# Substitutions in an antibody Fv against C. elegans F40H6.5

The target was the putative uncharacterized protein F40H6.5 from Caenorhabditis elegans, or possibly one domain of it. The site was mostly loop, rich in aromatic side chains and bordered by strands and a short helix.

Target sequence: RMVNFANVMEVGDNITITGHIWQNASESTFNLYVGMDPKYLQSYISIHINMRWATDGIVYNYFWGMWNYQFESYSTRPFSRGLPYVLSVVRGINYYDVYGNGQFIKKFGIIGSVALHQVGAMYGYQQWNIDTVKMN

Starting Fv: VH: QVQLVQSGAEVKKPGASVKVSCKASGYTFTSSYAMAWVRQAPGQGLEWMGLINPWGGSTAYAQKFQGRVTMTRDTSTSTVYMELSSLRSEDTAVYYCARGPYDSSRYQGVIWFDPWGQGTLVTVSS VL: EIVLTQSPDFQSVTPKEKVTITCQASQSIRSYLLWYQQKPDQSPKLLIKYASQSFSGVPSRFSGSGSGTDFTLTINSLEAEDAATYYCQQYYSTYPLTFGGGTKVEIK

This is the structural model for those sequences.
Amino acid sequence: RMVNFANVMEVGDNITITGHIWQNASESTFNLYVGMDPKYLQSYISIHINMRWATDGIVYNYFWGMWNYQFESYSTRPFSRGLPYVLSVVRGINYYDVYGNGQFIKKFGIIGSVALHQVGAMYGYQQWNIDTVKMN
Amino acid sequence: QVQLVQSGAEVKKPGASVKVSCKASGYTFTSSYAMAWVRQAPGQGLEWMGLINPWGGSTAYAQKFQGRVTMTRDTSTSTVYMELSSLRSEDTAVYYCARGPYDSSRYQGVIWFDPWGQGTLVTVSS
Amino acid sequence: EIVLTQSPDFQSVTPKEKVTITCQASQSIRSYLLWYQQKPDQSPKLLIKYASQSFSGVPSRFSGSGSGTDFTLTINSLEAEDAATYYCQQYYSTYPLTFGGGTKVEIK
């Protein structure tokens, strides 16, 4: 599900998605994109959040024309296959705070060149339903 | 058959700029592929300069070249351009374009280059 | 920046003999390593991806191995057309992408 924001995501803004994870899910992904009307495959990704359901982990990275596998980072997650979820991402000055089901799970640092750019959209995809999207 | 055909050799003076072209054929130019630029100084190894995604024109440059390199494309001619400014004698090299995967939907995607253009010799002499 | 050091710089090898080329990374790159072949006056051609996966159309005599910091390209039985310079490339870090210095292989 692609959502273009009405306004750029400001410091302190929180995007929250809710939904349901598929019973047989293998992978689920949430991205925040640079720009106000991004192209799905071609735009820079400010934060990439990838749930690999075969493990208990989440993989974090960014995309700046290429994936930088050296920058890859990880957390555990409070989500399970076949269950509802709440994912929240809060924009800081040079980081995102990520919450799962109300619990803090990751502080993801934004590299300096990415931190200078406006975030204008989200895309959530793969084996989960996204039922609500809310930005404050 | 995928082909990348580059513009001809150039001779430049220090301080000038050069613009090398790379024309693509045999695939959908604006699909899930990007174009990289790699140079090879005489008797030296290969050096990655950056890439451009032909669909939207977004670029990523190696930090060494940031501020001196500009990559552009023309989708109507399936052509990518690399411009290097403020040329120095150490910029003498063969400049290659090379096709690589560009797909932000695939995290496990491979950054690899195939095919390569034939190369363009740029000579910077005072 | 991740430095890739190739060894040897040069080999002269009898036909049908085994060629071994090494590439050492200045830090772990896991398996994010490529091998290229460049014949004289030609552009590079991809041989091996992800340290050990042969690219389409590459003869079976070429193989890659290794992970972490130490990688090897092997040509099991050298053919005349294999005379070339071989380069490794890492794609673990984009600060920047880097190549090895090359290994020139000639027929003895």

Effects on binding were inferred from computed structures of the complex and how their interfaces scored; nothing was measured. Binder residues are marked HC (heavy chain) or LC (light chain), and numbering is sequential along each chain.

In the starting model, CDR-H2 and CDR-H3 covered the target loops at K39 to Y44 and F63 to N68, with target M66 held between the two antibody chains. The light chain also met target Y69 and Q70 in the helix, and E72 just beyond. Each variant was made from the best design so far and compared with it.

## HC L51F and LC Y32H

HC L51 in CDR-H2 rested against target G65 and M66, and LC Y32 in CDR-L1 lay against target Y69. Changing them to phenylalanine and histidine, respectively, gave a large predicted loss.

The Fv could not be placed reliably, so its new contacts could not be read. A rigid ring may have crowded target M66, or histidine may have covered target Y69 less well. The starting design was kept.

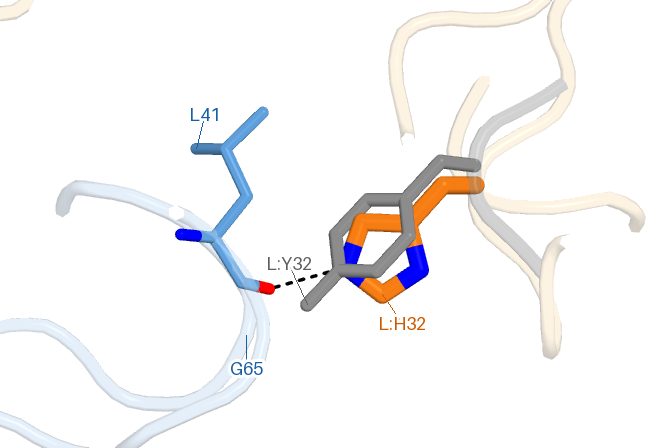
LC Y32H with target L41 and G65, the old binder superposed on the new pose; the old side chain is gray, the new one orange and target residues blue. Dashes in these pictures mark polar contacts in a single prediction; some don't hold up in repeat predictions, and the text doesn't count them.

## HC Y107H and HC I111S

Both substitutions fell in CDR-H3. HC Y107 sat among target H48, V59, N61, W67, Y69 and E72, hydrogen bonding to N61 and E72 and, through its backbone, to Y69. HC I111 touched target M66. The pair was predicted to destabilize the complex severely and was dropped.

Again the pose was too uncertain to interpret. Histidine lacks the reach of tyrosine and serine offers a methionine little nonpolar surface, so either could have contributed.

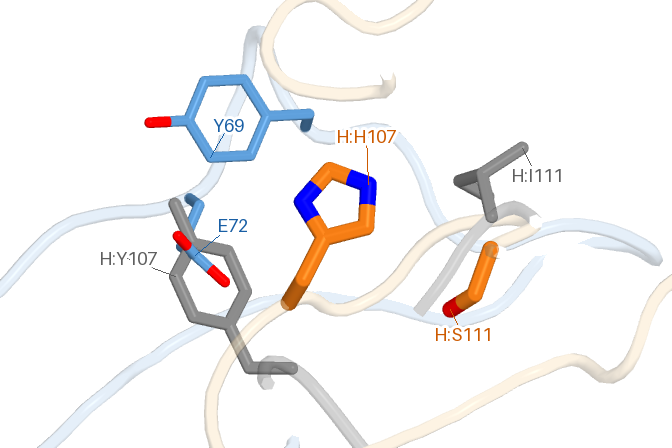
HC Y107H and HC I111S with target Y69 and E72, the old binder superposed on the new pose.

## HC A60W and HC I111N

This variant put tryptophan at HC A60, which touched target W64 from CDR-H2, and asparagine at HC I111, beside target M66. The modelled interface improved, and both substitutions were carried forward.

HC W60 spread across target Y44, W64 and G65 and hydrogen bonded to the W64 backbone. HC N111 stayed against target M66 and added a hydrogen bond to the backbone of target W67. These gains apparently outweighed the contacts that HC S58 and T59 lost with target Y44, and HC S105 with target Y40. Both new side chains combined close contact with a bond to the target's main chain, and their contributions could not be separated.

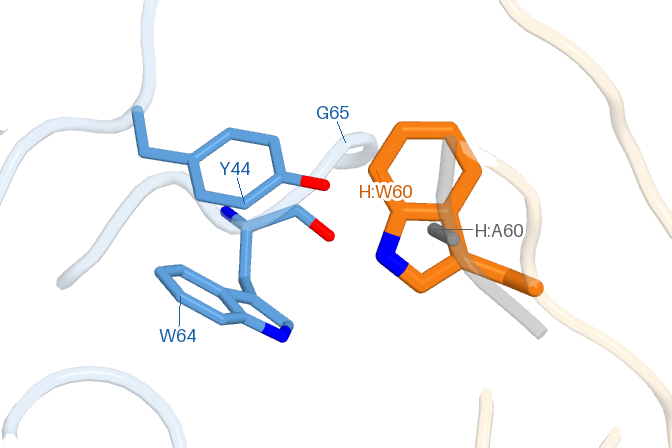
HC A60W with target Y44, W64 and G65.

## HC W60A and HC D103R

HC W60, lying over target Y44, W64 and G65, was returned to alanine, while HC D103 in CDR-H3, which only grazed target L41 and W67, became arginine. The combination was predicted to be very harmful, and neither substitution was retained.

No trustworthy pose emerged. Removing the indole probably cost useful surface, but a long side chain of reversed charge could also have disturbed CDR-H3.

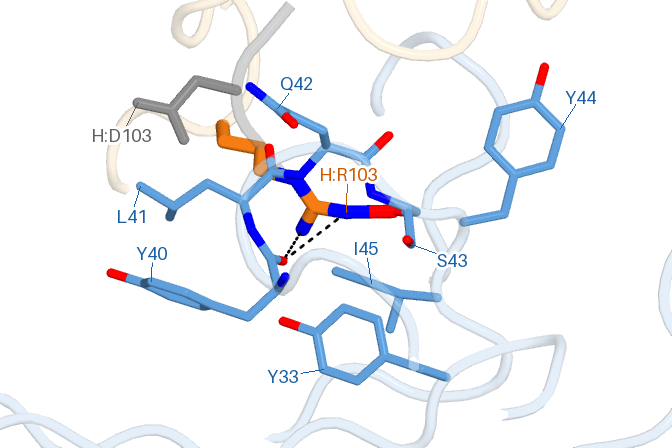
HC D103R with target Y33 and the stretch from Y40 to I45.

## HC Y107L and HC Q108D

Leucine replaced HC Y107, the ring that reached target N61 and E72, and aspartate replaced HC Q108, which brushed target R52 and Y69. The result was a predicted loss, leaving the best design so far unchanged.

HC L107 kept contact with target W67 and the backbone hydrogen bond to target Y69, but no longer reached H48, V59, N61 or E72. HC D108 stayed peripheral. New contacts from HC S105 and V110 did not make up the difference. Losing the ring and its hydroxyl seemed the likelier cause, although that change was not tested alone.

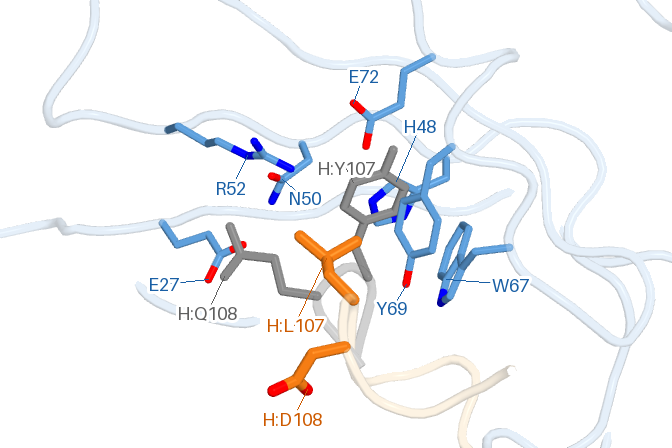
HC Y107L and HC Q108D with target residues including H48, R52, W67, Y69 and E72.

## HC W55Y and HC Q108E

HC W55 in CDR-H2 leaned on target K39 and Q42, whereas HC Q108 lay at the fringe near target R52 and Y69. Exchanging them for tyrosine and glutamate gave a slight predicted gain, and this became the best design so far.

HC Y55 met the same partners with a smaller ring, and HC E108 only skimmed target Y69. A negative charge near target R52 might have helped, but the contacts did not clearly explain the gain.

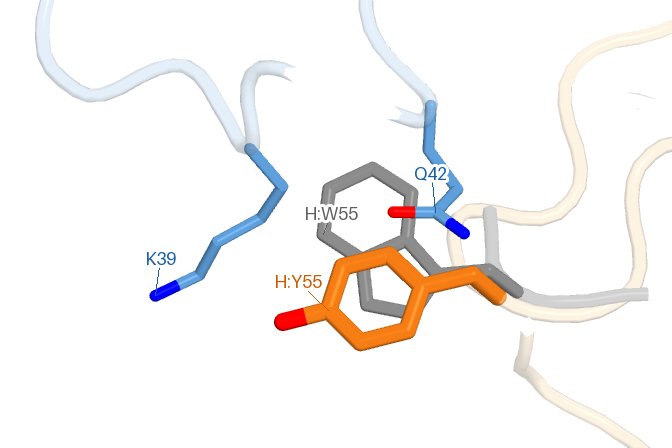
HC W55Y with target K39 and Q42.

## HC V110I

HC V110 in CDR-H3 lay against target W67. Enlarging it to isoleucine was predicted to be harmless but brought no advantage, so valine stayed.

HC I110 still touched target W67. Elsewhere, HC E108 formed a salt bridge with target R52, while HC Y102 lost its hydrogen bond to the target Q42 backbone and LC Y95 let go of target Y62 and N68. The extra carbon found no new partner, and the other changes may have cancelled out.

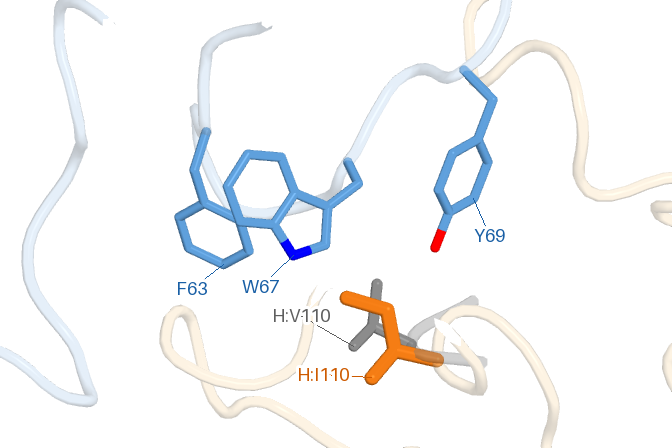
HC V110I with target F63, W67 and Y69.

## HC S32H

Histidine was placed at HC S32, a CDR-H1 residue just within reach of target Q42. The modelled interface was about as good as before, and the substitution was not adopted.

HC H32 made only glancing contact with target L41 and Q42, which suggested room for a ring but little for it to grip. HC W60, V110 and N111 lost some contact with the target without evident cost.

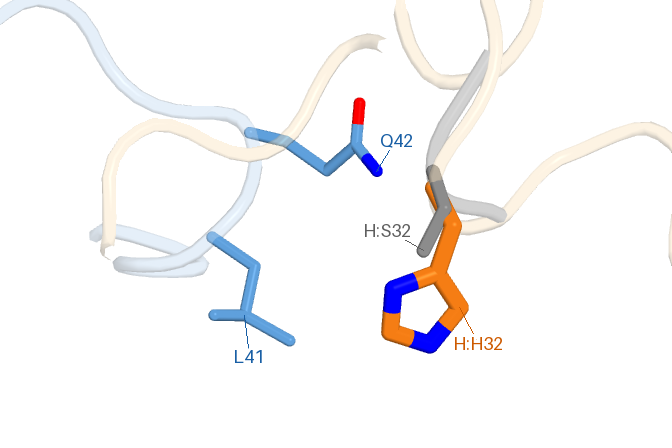
HC S32H with target L41 and Q42.

## HC Y55W and HC E108V

HC Y55, against target K39 and Q42, went back to tryptophan, and HC E108, at the edge of target Y69, became valine. Together they were predicted to destabilize the complex and were set aside.

HC W55 kept both partners and hydrogen bonded to target Q42, and HC V108 settled against target W67. However, the pose shifted: HC S32 engaged target L41 and Q42, while HC Y102 lost its hold on target Q42 and F63. The local gains may have come at the expense of how CDR-H3 was seated.

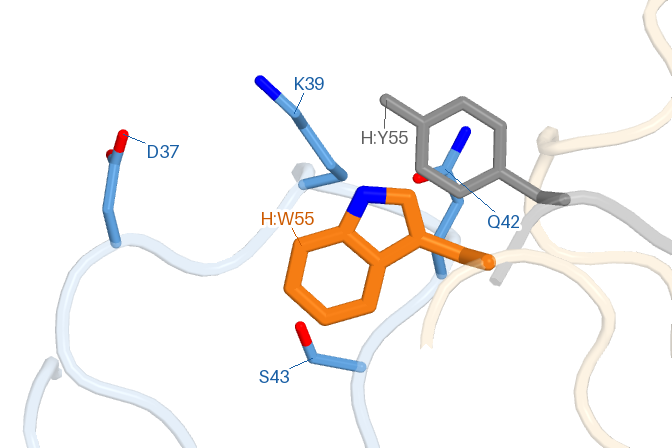
HC Y55W with target D37, K39, Q42 and S43.

## HC Y55W and LC R30K

The same tryptophan substitution beside target K39 and Q42 was paired with lysine at LC R30, a CDR-L1 residue salt bridged to target E72. The modelled interface deteriorated, so the best design so far stood.

HC W55 kept the same neighbours, and LC K30 preserved the salt bridge and added a hydrogen bond to target Y74. LC Y32 and HC E108 also gained contacts, but HC W48 parted from target M66, HC W60 lay less closely against target W64, and HC Y102 lost its bond to the target Q42 backbone. Both losing variants with HC Y55W hinted that tyrosine suited this position better, though neither isolated the change.

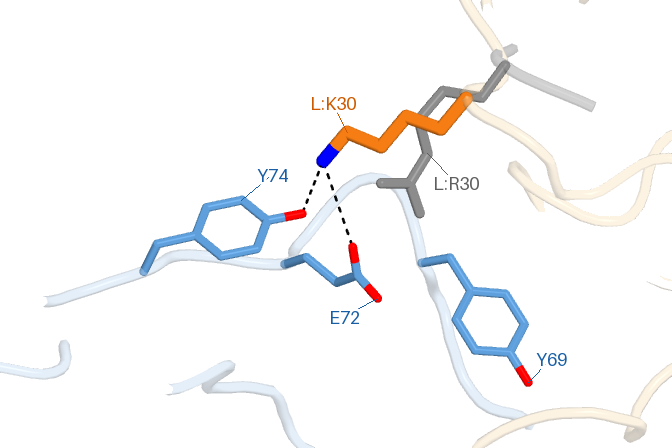
LC R30K with target Y69, E72 and Y74.

## HC V110T

Threonine at HC V110, next to target W67, kept the branched shape while swapping a methyl for a hydroxyl. This single substitution was predicted to be helpful and was carried forward.

HC T110 remained against target W67, while HC S104 lost contact with target I45, and LC Y95 with target Y62 and N68. No new hydrogen bond accounted for the gain. Since isoleucine had made no difference, a small polar group may have suited this spot better than added hydrocarbon.

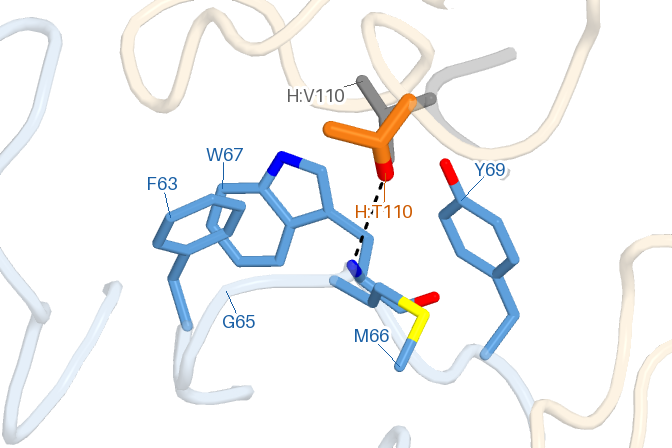
HC V110T with target F63, G65, M66, W67 and Y69.

## HC S32Q and HC Y102L

HC S32, loosely near target L41 and Q42, became glutamine, and HC Y102, which lay over target Q42, F63 and G65 from CDR-H3, became leucine. A predicted loss followed, and the variant was discarded.

HC Q32 stayed marginal and HC L102 kept the same partners. Nearby, HC N53 lost its hydrogen bond to target Q42, and HC Y55 moved from target K39 and Q42 to Y40. Given that histidine had been tolerated at HC 32, the missing aromatic ring at HC 102 was the more plausible cause, though unproven.

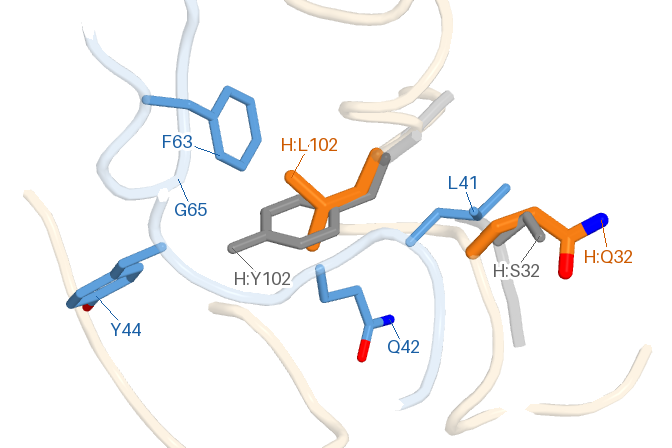
HC Y102L and HC S32Q with target L41, Q42, Y44, F63 and G65.

## HC N111E

HC N111 touched target M66 and hydrogen bonded to the backbone of target W67. Glutamate here was predicted to be strongly harmful, so asparagine was retained.

HC E111 kept both interactions and added contact and a hydrogen bond with target Y69, so its own contacts did not explain the result. Elsewhere, HC W48 lost target M66 and the bonds around target Q42 rearranged. A plausible cost was the burial of an uncompensated charge among methionine and aromatic side chains.

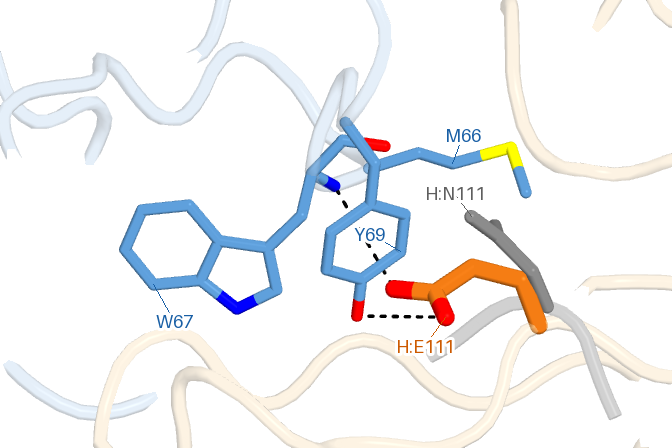
HC N111E with target M66, W67 and Y69.

## HC N111F

Phenylalanine was also tried at HC N111, replacing the amide beside target M66 and the W67 backbone. The modelled interface deteriorated sharply, and asparagine again stayed.

HC F111 pressed against target M66 and W67 but could not make the hydrogen bond. HC W48 lost target M66 and HC W60 lost target Y44, despite new contacts elsewhere. The ring was probably too bulky here, besides leaving the target backbone without its polar partner.

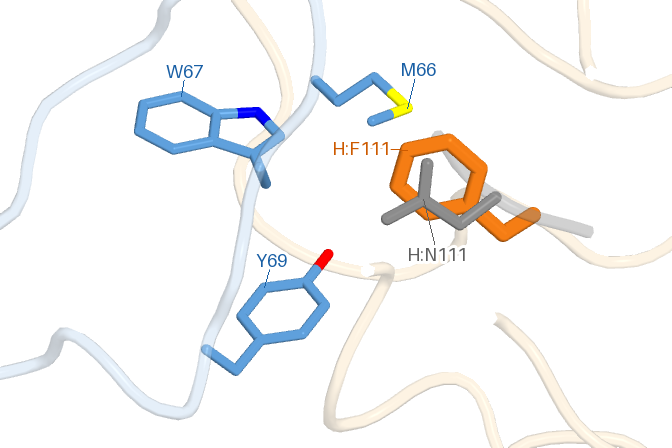
HC N111F with target M66, W67 and Y69.

## The design with HC W55Y, A60W, Q108E, V110T and I111N

The best design overall was the HC V110T variant, which also carried HC W55Y, A60W, Q108E and I111N, with the light chain unchanged. It represented a large predicted gain over the start, although its interface was modelled with only moderate confidence.

Final Fv: VH: QVQLVQSGAEVKKPGASVKVSCKASGYTFTSSYAMAWVRQAPGQGLEWMGLINPYGGSTWYAQKFQGRVTMTRDTSTSTVYMELSSLRSEDTAVYYCARGPYDSSRYEGTNWFDPWGQGTLVTVSS VL: EIVLTQSPDFQSVTPKEKVTITCQASQSIRSYLLWYQQKPDQSPKLLIKYASQSFSGVPSRFSGSGSGTDFTLTINSLEAEDAATYYCQQYYSTYPLTFGGGTKVEIK

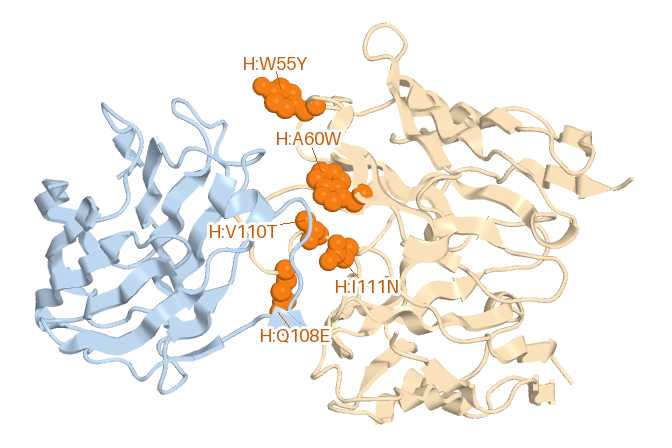
The whole final complex, with the target pale blue, the binder pale orange and the side chains that differ from the start as orange spheres.

## What the predictions favored

The predictions favored aromatic side chains spread over the target's loops: tryptophan at HC 60 against target Y44 and W64, tyrosine at HC 102 over target F63 and G65, and tyrosine at HC 107 reaching target N61 and E72. Tyrosine at HC 55 with glutamate at HC 108 was a milder preference. All of these rested on paired substitutions.

Single substitutions gave the cleanest evidence, favoring compact, neutral, polar residues near target M66 and W67: threonine at HC 110 and asparagine at HC 111. Around them, HC W48, HC L51 and LC T94 enclosed target M66; LC Y32, Y91 and Y92 surrounded target Y69; and LC R30 paired with target E72.

Extra bulk alone at HC 32 or HC 110 brought no predicted benefit. The models argued tentatively against shrinking the aromatics at HC 60, 102 and 107 or combining HC L51F with LC Y32H, and most firmly against a negative charge or a large ring at HC 111.